An exposed nonpolar patch edged with charges poses a double problem for a binder, which must cover the greasy surface while accommodating the ionic groups around it. The site on this target, a DUF3168 domain-containing protein from Burkholderiaceae, was of that kind: prolines, leucines and a valine lay among arginines, a lysine and a glutamate.

Target sequence: MASAEQLTRDVLLPLFPRRVFADQVDGNVPPPYAVFQAVGGVDETTFDGLSDVQNSRMQVTVWTASRLEAAELMQGVLKVMTAGPVRAKPLGAPVSVRDIETGFRGSRVDFSIWFRPA

Starting minibinder sequence: SPEEEFDRKVRLGFLFQLKMVASAPKKSEKETRKAVKKFLKKMGIKKKDIDKIADKFVEYIKKGDNAGAAAFWKDVLKKYQ

Here is the predicted structure of the unmutated complex.
């Protein structure tokens, strides 16, 4: 099984061909694009130390030119993240965000992902 | 650019797959196939190729195989564009 970051990138690529970025984008990338960032996780406290399964809290943000497009693409993100192979659990409803510098419209969800590190 | 247009069509086909999988329990196969053919025409697939490609696209929708559909759609765009 791949890392939570690799799993996330792989399932997002069909929605954002060549435009799935870890942490941040460099330079001016035209929307739509996705940014993912591991922002936490549940440590080994979830098991007796007998399992090599780990948890990651993965924040996924889609950036678009319009609010309608952001909502549509985030629905796609929810479907691919919650399906196999990732099987993530969304940690709340999508929240709206805006990038003041670009004016792009964002939609953001955190996901809980269980994975086996390589 | 041609790369941006390819990427846009990749995305549109994948979004279409996701929508059709979600609606498949409420639609007949005939309705699904009609929607697929309309989408293919919108993407610029020529009339002579539509039936063959639609048959395969419908199979991915029925199986709910989104990763397979994405790979298939990329191949269609490369071969038929």
């Amino acid at each position: 099984m791949a890392s939570a970051e690799q799993l996330t990138r792989d399932v997002l690529l069909p929605l954002f061909p060549r435009r799935v970025f870890a942490d941040q984008v460099d330079g001016n990338v035209p929307p739509p694009y996705a940014v993912f960032q591991a922002v936490g996780g549940v440590d080994e406290t979830t098991f007796d130390g007998l399992s090599d399964v780990q948890n990651s809290r993965m924040q996924v943000t889609v950036w678009t030119a319009s609010r309608l497009e952001a909502a549509e693409l985030m629905q796609g993100v929810l479907k691919v993240m919650t399906a196999g192979p990732v099987r993530a659990k969304p940690l709340g409803a999508p929240v709206s965000v805006r990038d003041i510098e670009t004016g792009f419209r964002g939609s953001r969800v955190d996901f809980s992902i269980w994975f086996r590190p390589a | 650019s041609p790369e941006e247009e390819f990427d846009r069509k990749v995305r549109l086909g994948f979004l279409f797959q996701l929508k059709m999988v979600a609606s498949a329990p409420k639609k007949s196969e005939k309705e699904t196939r009609k929607a697929v053919k309309k989408f293919l025409k919108k993407m610029g697939i020529k009339k002579k190729d539509i039936d063959k490609i639609a048959d395969k696209f419908v199979e991915y929708i029925k199986k709910g195989d989104n990763a397979g559909a994405a790979a298939f759609w990329k191949d269609v765009l490369k071969k038929y564009q």

Nothing was assayed, so every structure and every effect on binding was a model's prediction.

The 81-residue binder engaged mainly through helix 1. Its E4 and D7 formed salt bridges with target R19 and R18, respectively, and its V10, R11, F14, L15 and L18 lay along the nonpolar patch. From helix 4, binder A70 touched target P14. Each mutant was made from, and compared with, the best design so far, called the working design.

Our model suggested that A22->D / A71->K enhanced recognition of the target. Binder A22, in helix 1, had only grazed target K79, whereas aspartate formed a salt bridge with it. Binder position 71, in helix 4, made no lasting contact before or after. The new charge pair was the likelier cause, though it was not tested alone. Both edits were kept.

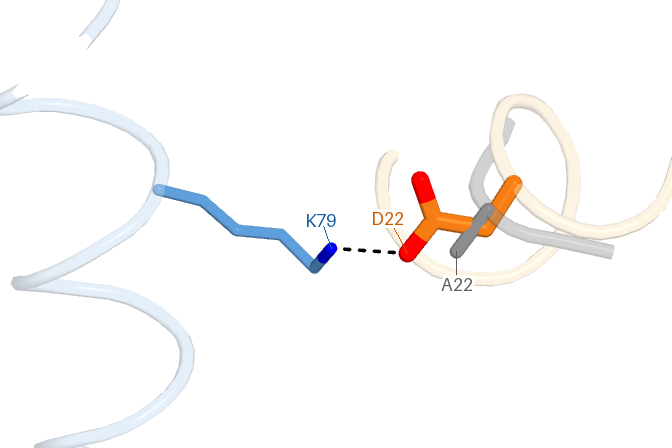
A22->D is shown beside target K79, with the old side chain in gray, the new one in orange and the target residue in blue. In every panel, a dashed line is a polar contact in that particular model; the text follows the consensus of the predictions, so the two can differ.

My read of the prediction for E3->Q / M43->L / F72->W was a probable gain in affinity. Binder Q3 settled against target R18, which the glutamate had scarcely reached, and the unedited binder K19 gained contact with target E72. The edits in helices 2 and 4 made no steady contact and may have acted through the fold, if at all. All three entered the working design, their shares unresolved.

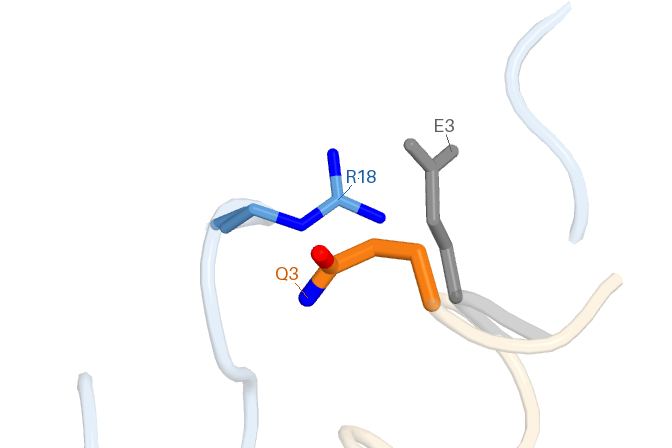
E3->Q is shown beside target R18.

Swapping in D7->Q / R11->F gave a far weaker predicted binder. Binder D7 had paired with target R18, while binder R11 had stretched across target L15, P32 and L73. The mutant could not be placed reliably. Glutamine lacked the charge for the bridge, and a rigid ring may have been a poor substitute for arginine's flexible reach.

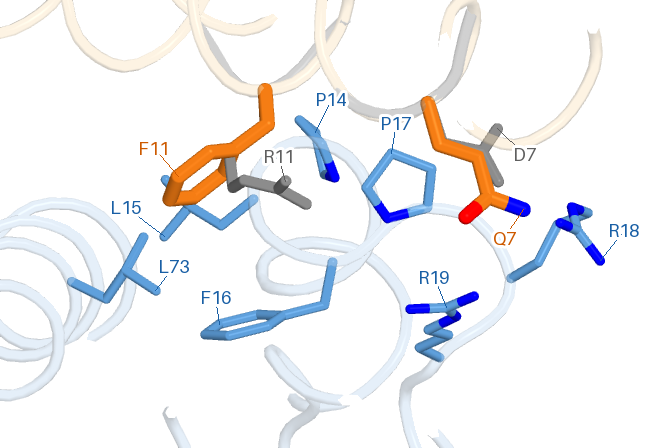
D7->Q / R11->F is overlaid on the earlier design's pose, near target L15, P17, R18 and L73.

For L15->W / K19->N, the computed binding outlook was strongly negative. Binder L15 had nestled against target L15 and L73, and binder K19 had formed a salt bridge with target E72. No trustworthy complex emerged. The indole may have crowded the leucines, and short, neutral asparagine could not preserve the ion pair.

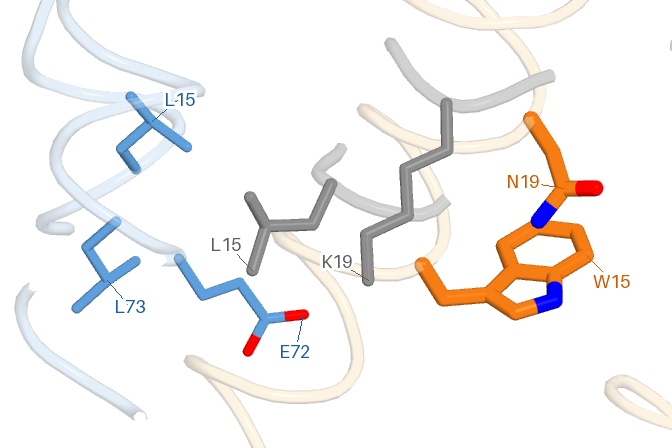
L15->W / K19->N is overlaid on the earlier design's pose, near target L15, E72 and L73.

Under L18->Y / K19->N, predicted affinity moved sharply downward. Binder L18 had covered target G76 and V80, where glycine's missing side chain allowed a close approach to the helix. Tyrosine may have been too long for that spot, but the bridging lysine was removed too, and the mutant's placement was uncertain.

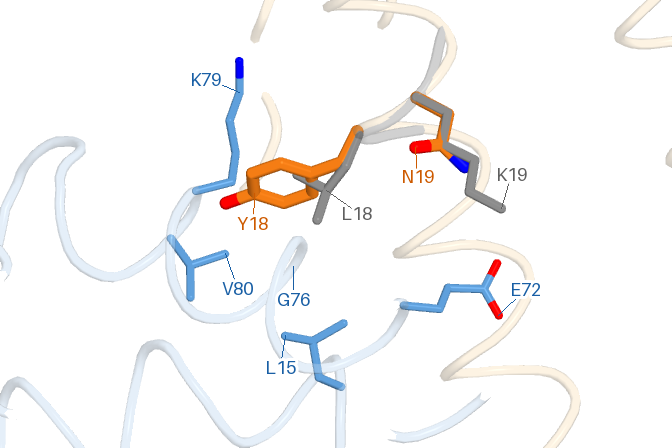
L18->Y / K19->N is overlaid on the earlier design's pose, near target E72, G76 and V80.

As for E4->P / L18->F, it greatly weakened modelled affinity. Binder E4 had paired with target R19, and binder L18 had rested on target G76 and V80. Proline removed a charge and a backbone hydrogen-bond donor, while phenylalanine added bulk. With no dependable binding geometry, either could have been responsible.

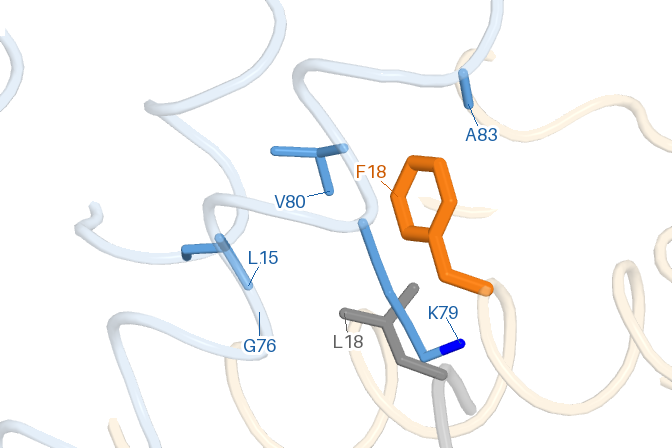
L18->F is shown with target L15, G76, K79, V80 and A83.

The model suggested that F14->T / L15->W severely hindered recognition. Binder F14 had spanned target P14, L15 and V80, next to the leucine cluster around binder L15. The mutant found no convincing position. Plausibly, small, polar threonine left a gap while tryptophan overfilled the neighbouring space.

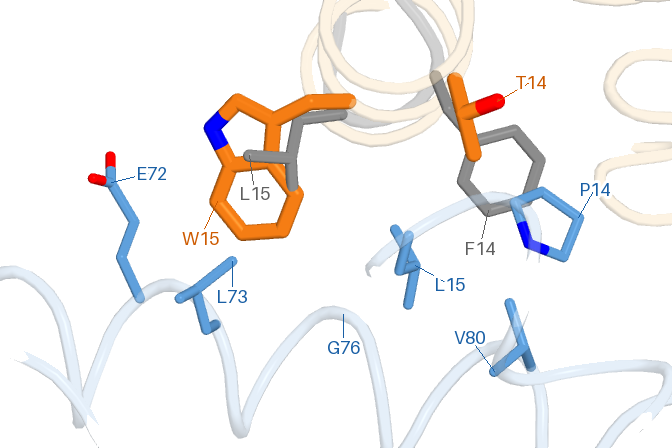
F14->T / L15->W is shown with target P14, L15, L73 and V80.

I read the prediction for Q17->Y / P25->S as a probable gain in affinity. Neither helix 1 position held a steady target contact before or after. Elsewhere, binder D22 drew snugly against target K79, and binder L15 lost touch with target L73. Removing proline might have relaxed the helix, but the contacts did not clearly explain the gain. Both edits joined the working design.

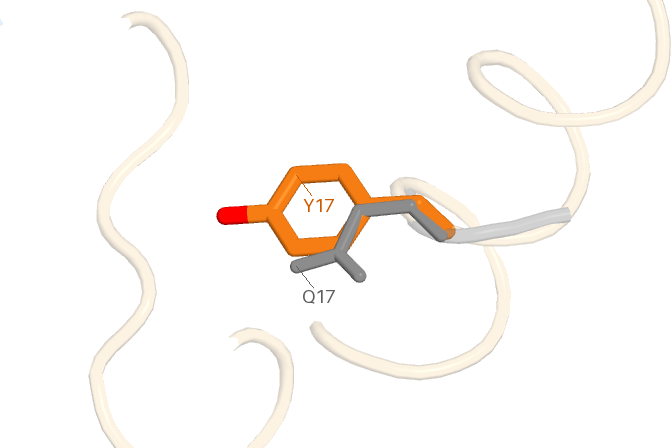
Q17->Y is shown with no target residue near enough to be drawn.

With Q3->A / L18->F swapped in, the binder ended up much weaker in the model. Alanine only brushed target R18, where glutamine had rested. Binder L18 had by then reached target L15, G76, K79 and V80, but phenylalanine kept only K79 and V80. The larger ring apparently seated less well, although the loss near R18 may also have mattered.

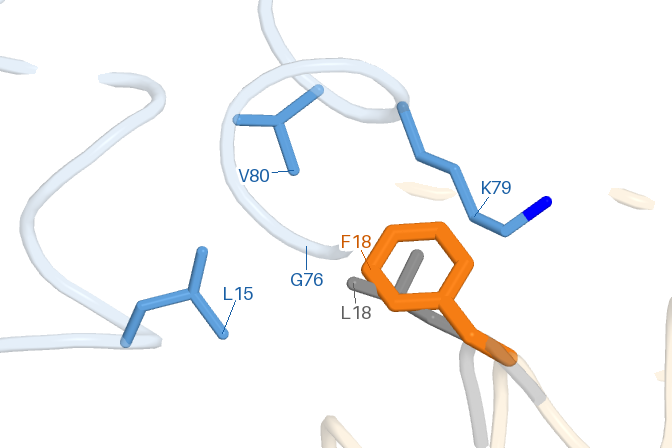
L18->F is shown with target L15, G76, K79 and V80.

The predicted outlook for Q3->H / D7->N / R11->Q was decidedly poor, far below the working design. Histidine hardly reached target R18, and asparagine stayed on target P17 but lost the bridge to R18. Glutamine hydrogen-bonded to the backbone of target L15 and retained target L73, while giving up target P32. The new hydrogen bond seemingly could not repay the lost charge pairing and coverage.

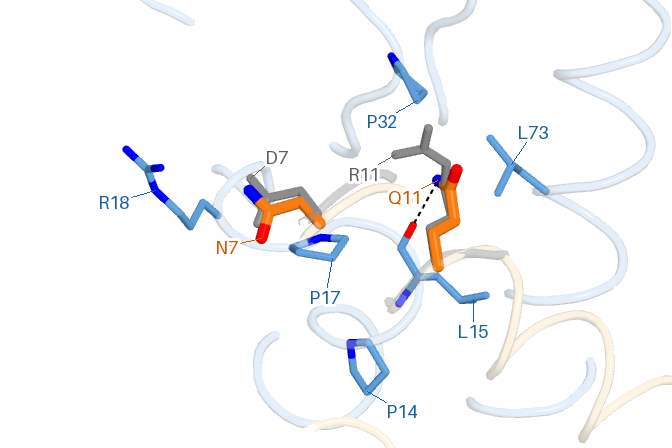
D7->N / R11->Q is shown with target L15, P17, R18, P32 and L73.

Under F14->V / L18->I, computed affinity fell steeply. Both new side chains lost target V80 while keeping their other partners. Nonpolar character alone thus appeared insufficient: these beta-branched residues presented different shapes, and are also generally less comfortable in a helix.

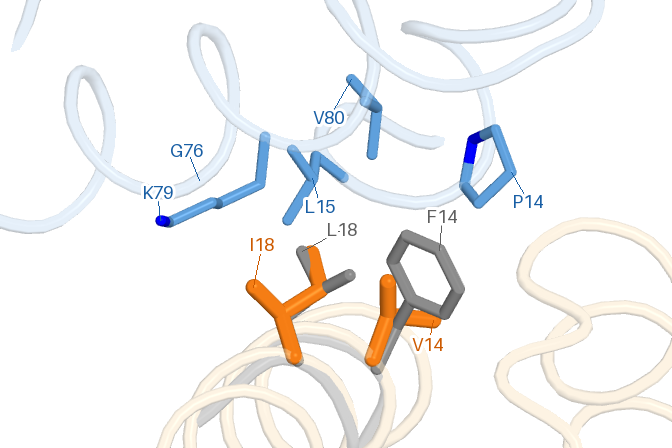
F14->V / L18->I is shown with target P14, L15, G76, K79 and V80.

In the case of L15->E / K19->Q, expected affinity was greatly weakened. Binder L15 had lain against target L15 and E72, with binder K19 bridging to that same glutamate. The model could not settle on an arrangement. An acid introduced near target E72, just as the compensating lysine was removed, probably caused repulsion.

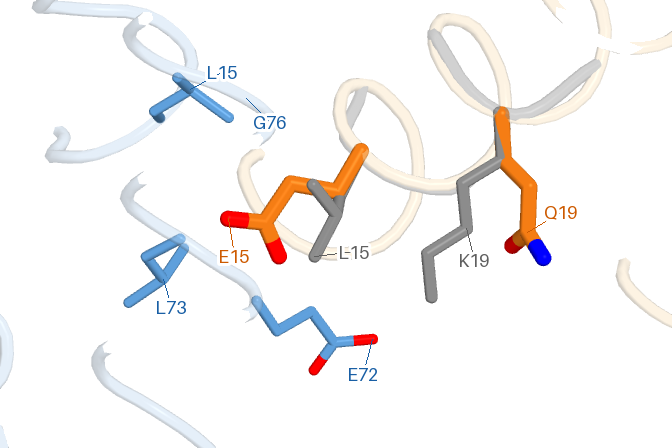
L15->E / K19->Q is overlaid on the earlier design's pose, near target L15, E72 and L73.

Our model suggested that E4->R / R11->K / F14->L strongly hindered recognition. Binder E4 by then only skimmed target R19, but reversing its charge risked repulsion. Lysine and leucine also offered less surface to the patch around target L15 than arginine and phenylalanine had. No reliable structure was available to distinguish these explanations.

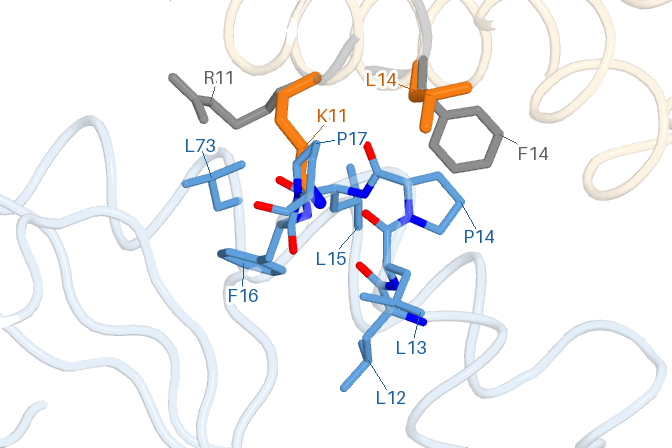
R11->K / F14->L is overlaid on the earlier design's pose, near target P14, L15, P17 and L73.

My read on D7->W / L15->F was a large predicted loss in affinity. Tryptophan removed the acid that had paired with target R18, and phenylalanine put a broad ring where leucine had fitted against target L15 and E72. Lost charge and crowding were both plausible, but the binding mode was unresolved.

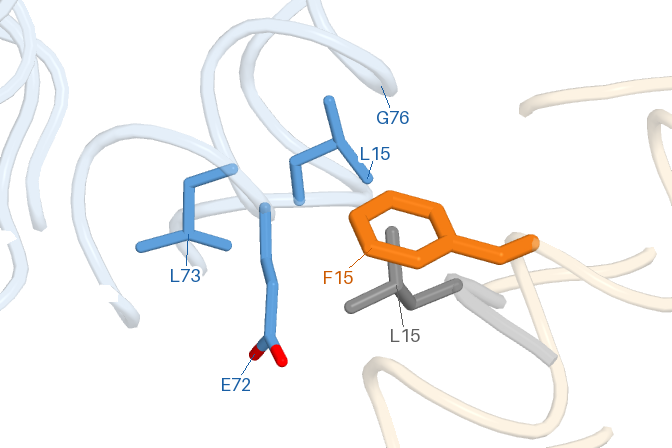
L15->F is shown with target L15, E72, L73 and G76.

Swapping in D7->A / L15->F left a far weaker binder by prediction. Its docking was again doubtful. Alanine was unlikely to crowd target P17 or R18, so bulk at binder position 7 could not readily explain both results. The missing salt bridge and the added phenyl ring remained the shared suspects.

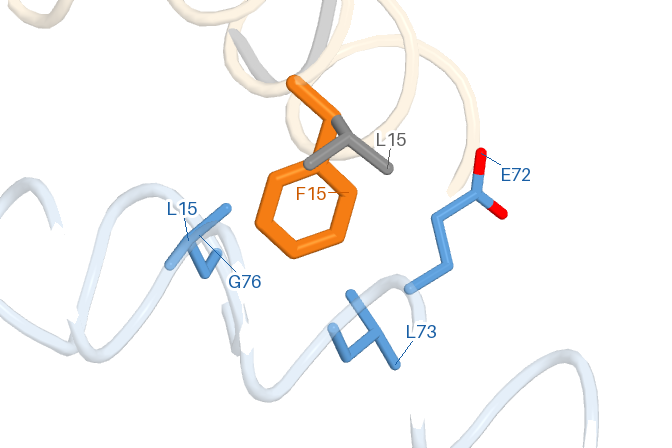
L15->F is overlaid on the earlier design's pose, near target L15, E72 and L73.

For D7->I / R11->L, the modelled outlook was heavily negative. Isoleucine could not replace the ionic link to target R18, and leucine probably lacked arginine's reach across target L15, P32 and L73. Despite its greasier face, the helix took up no well-defined position.

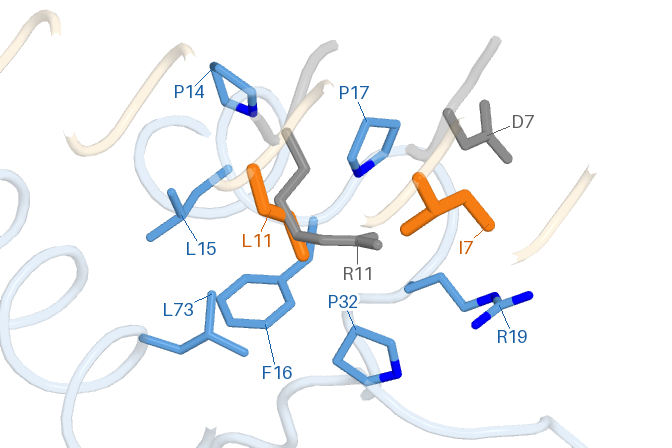
D7->I / R11->L is shown with target L15, P17, P32 and L73.

Under D7->Q / R11->L / K19->A, predicted affinity dropped a long way. The edits removed the charged partners of target R18 and E72 and shortened the side chain that had reached target P32. No credible complex resulted, perhaps because those charge pairs had helped hold the helix in register.

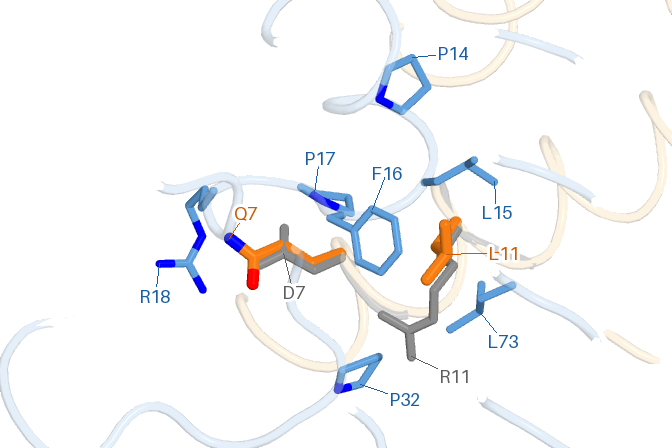
D7->Q / R11->L is overlaid on the earlier design's pose, near target P17, R18, P32 and L73.

As for D7->T / L15->F, it severely weakened computed affinity. Threonine retained polarity but offered target R18 no charge, and phenylalanine again replaced the leucine beside target L15 and E72. The orientation was uncertain, and since the ring was never introduced alone, its own cost was unknown.

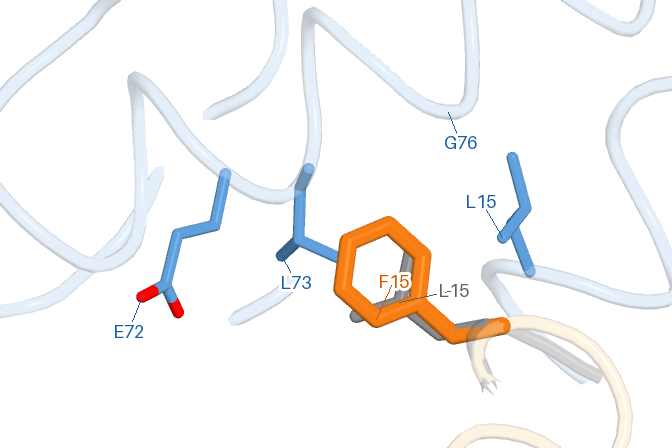
L15->F is shown among target L15, E72, L73 and G76.

The model suggested that F14->L / L15->Y / L18->K greatly hindered recognition. All three original side chains had converged on target L15, and their replacements gave no secure fit. Leucine may have covered too little and tyrosine demanded too much room, while lysine would have brought a positive charge onto nonpolar surface beside target K79.

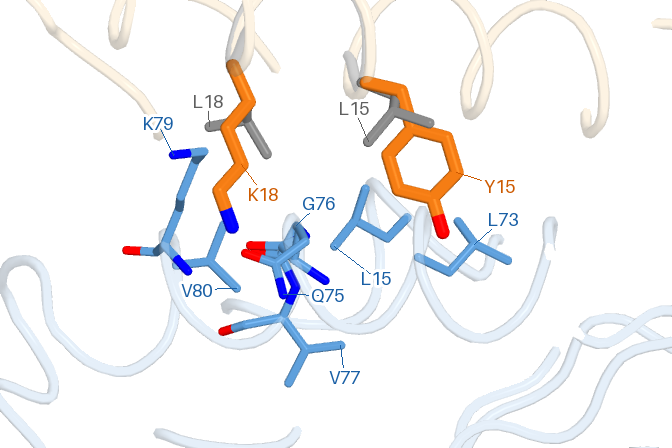
L15->Y / L18->K is overlaid on the earlier design's pose, near target L15, L73, G76, K79 and V80.

The best design overall carried E3->Q / Q17->Y / A22->D / P25->S / M43->L / A71->K / F72->W. It was predicted to be far better than the start, with a confidently modelled interface.

Final sequence: SPQEEFDRKVRLGFLFYLKMVDSASKKSEKETRKAVKKFLKKLGIKKKDIDKIADKFVEYIKKGDNAGAAKWWKDVLKKYQ

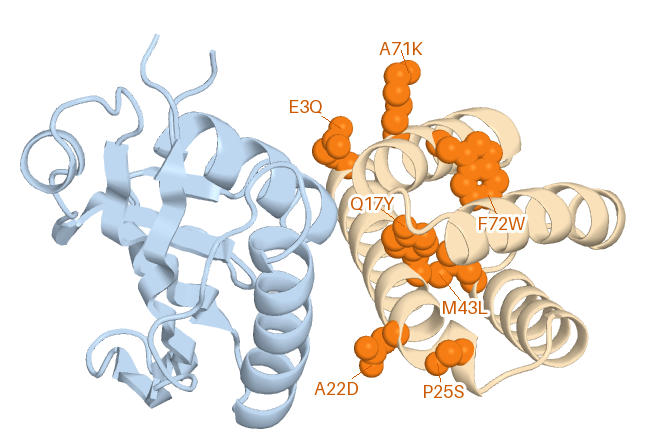
The whole final complex is shown with the target in pale blue, the binder in pale orange and the side chains that differ from the start as orange spheres.

The predictions favored a helix with a closely fitted nonpolar centre and complementary charges on either side. At the centre, binder position 14 suited an aromatic ring spanning target P14, L15 and V80, and positions 15 and 18 suited leucine. Binder R11 supplied a long side chain reaching target P32 and L73, while binder V10 and A70 covered target P17 and P14. Around these, the preferred binder had an acid at 7 and glutamine at 3 for target R18, lysine at 19 for target E72, and an acid at 22 for target K79.

The predictions disfavored mutants that neutralized binder D7 or K19, replaced its R11, shrank its F14, or put rings or charges at its positions 15 and 18. Even the conservative pair F14->V / L18->I fared badly. Because edits always came in groups, these preferences remained inferences, but every predicted gain came from keeping the central side chains and editing the rim or positions outside the interface.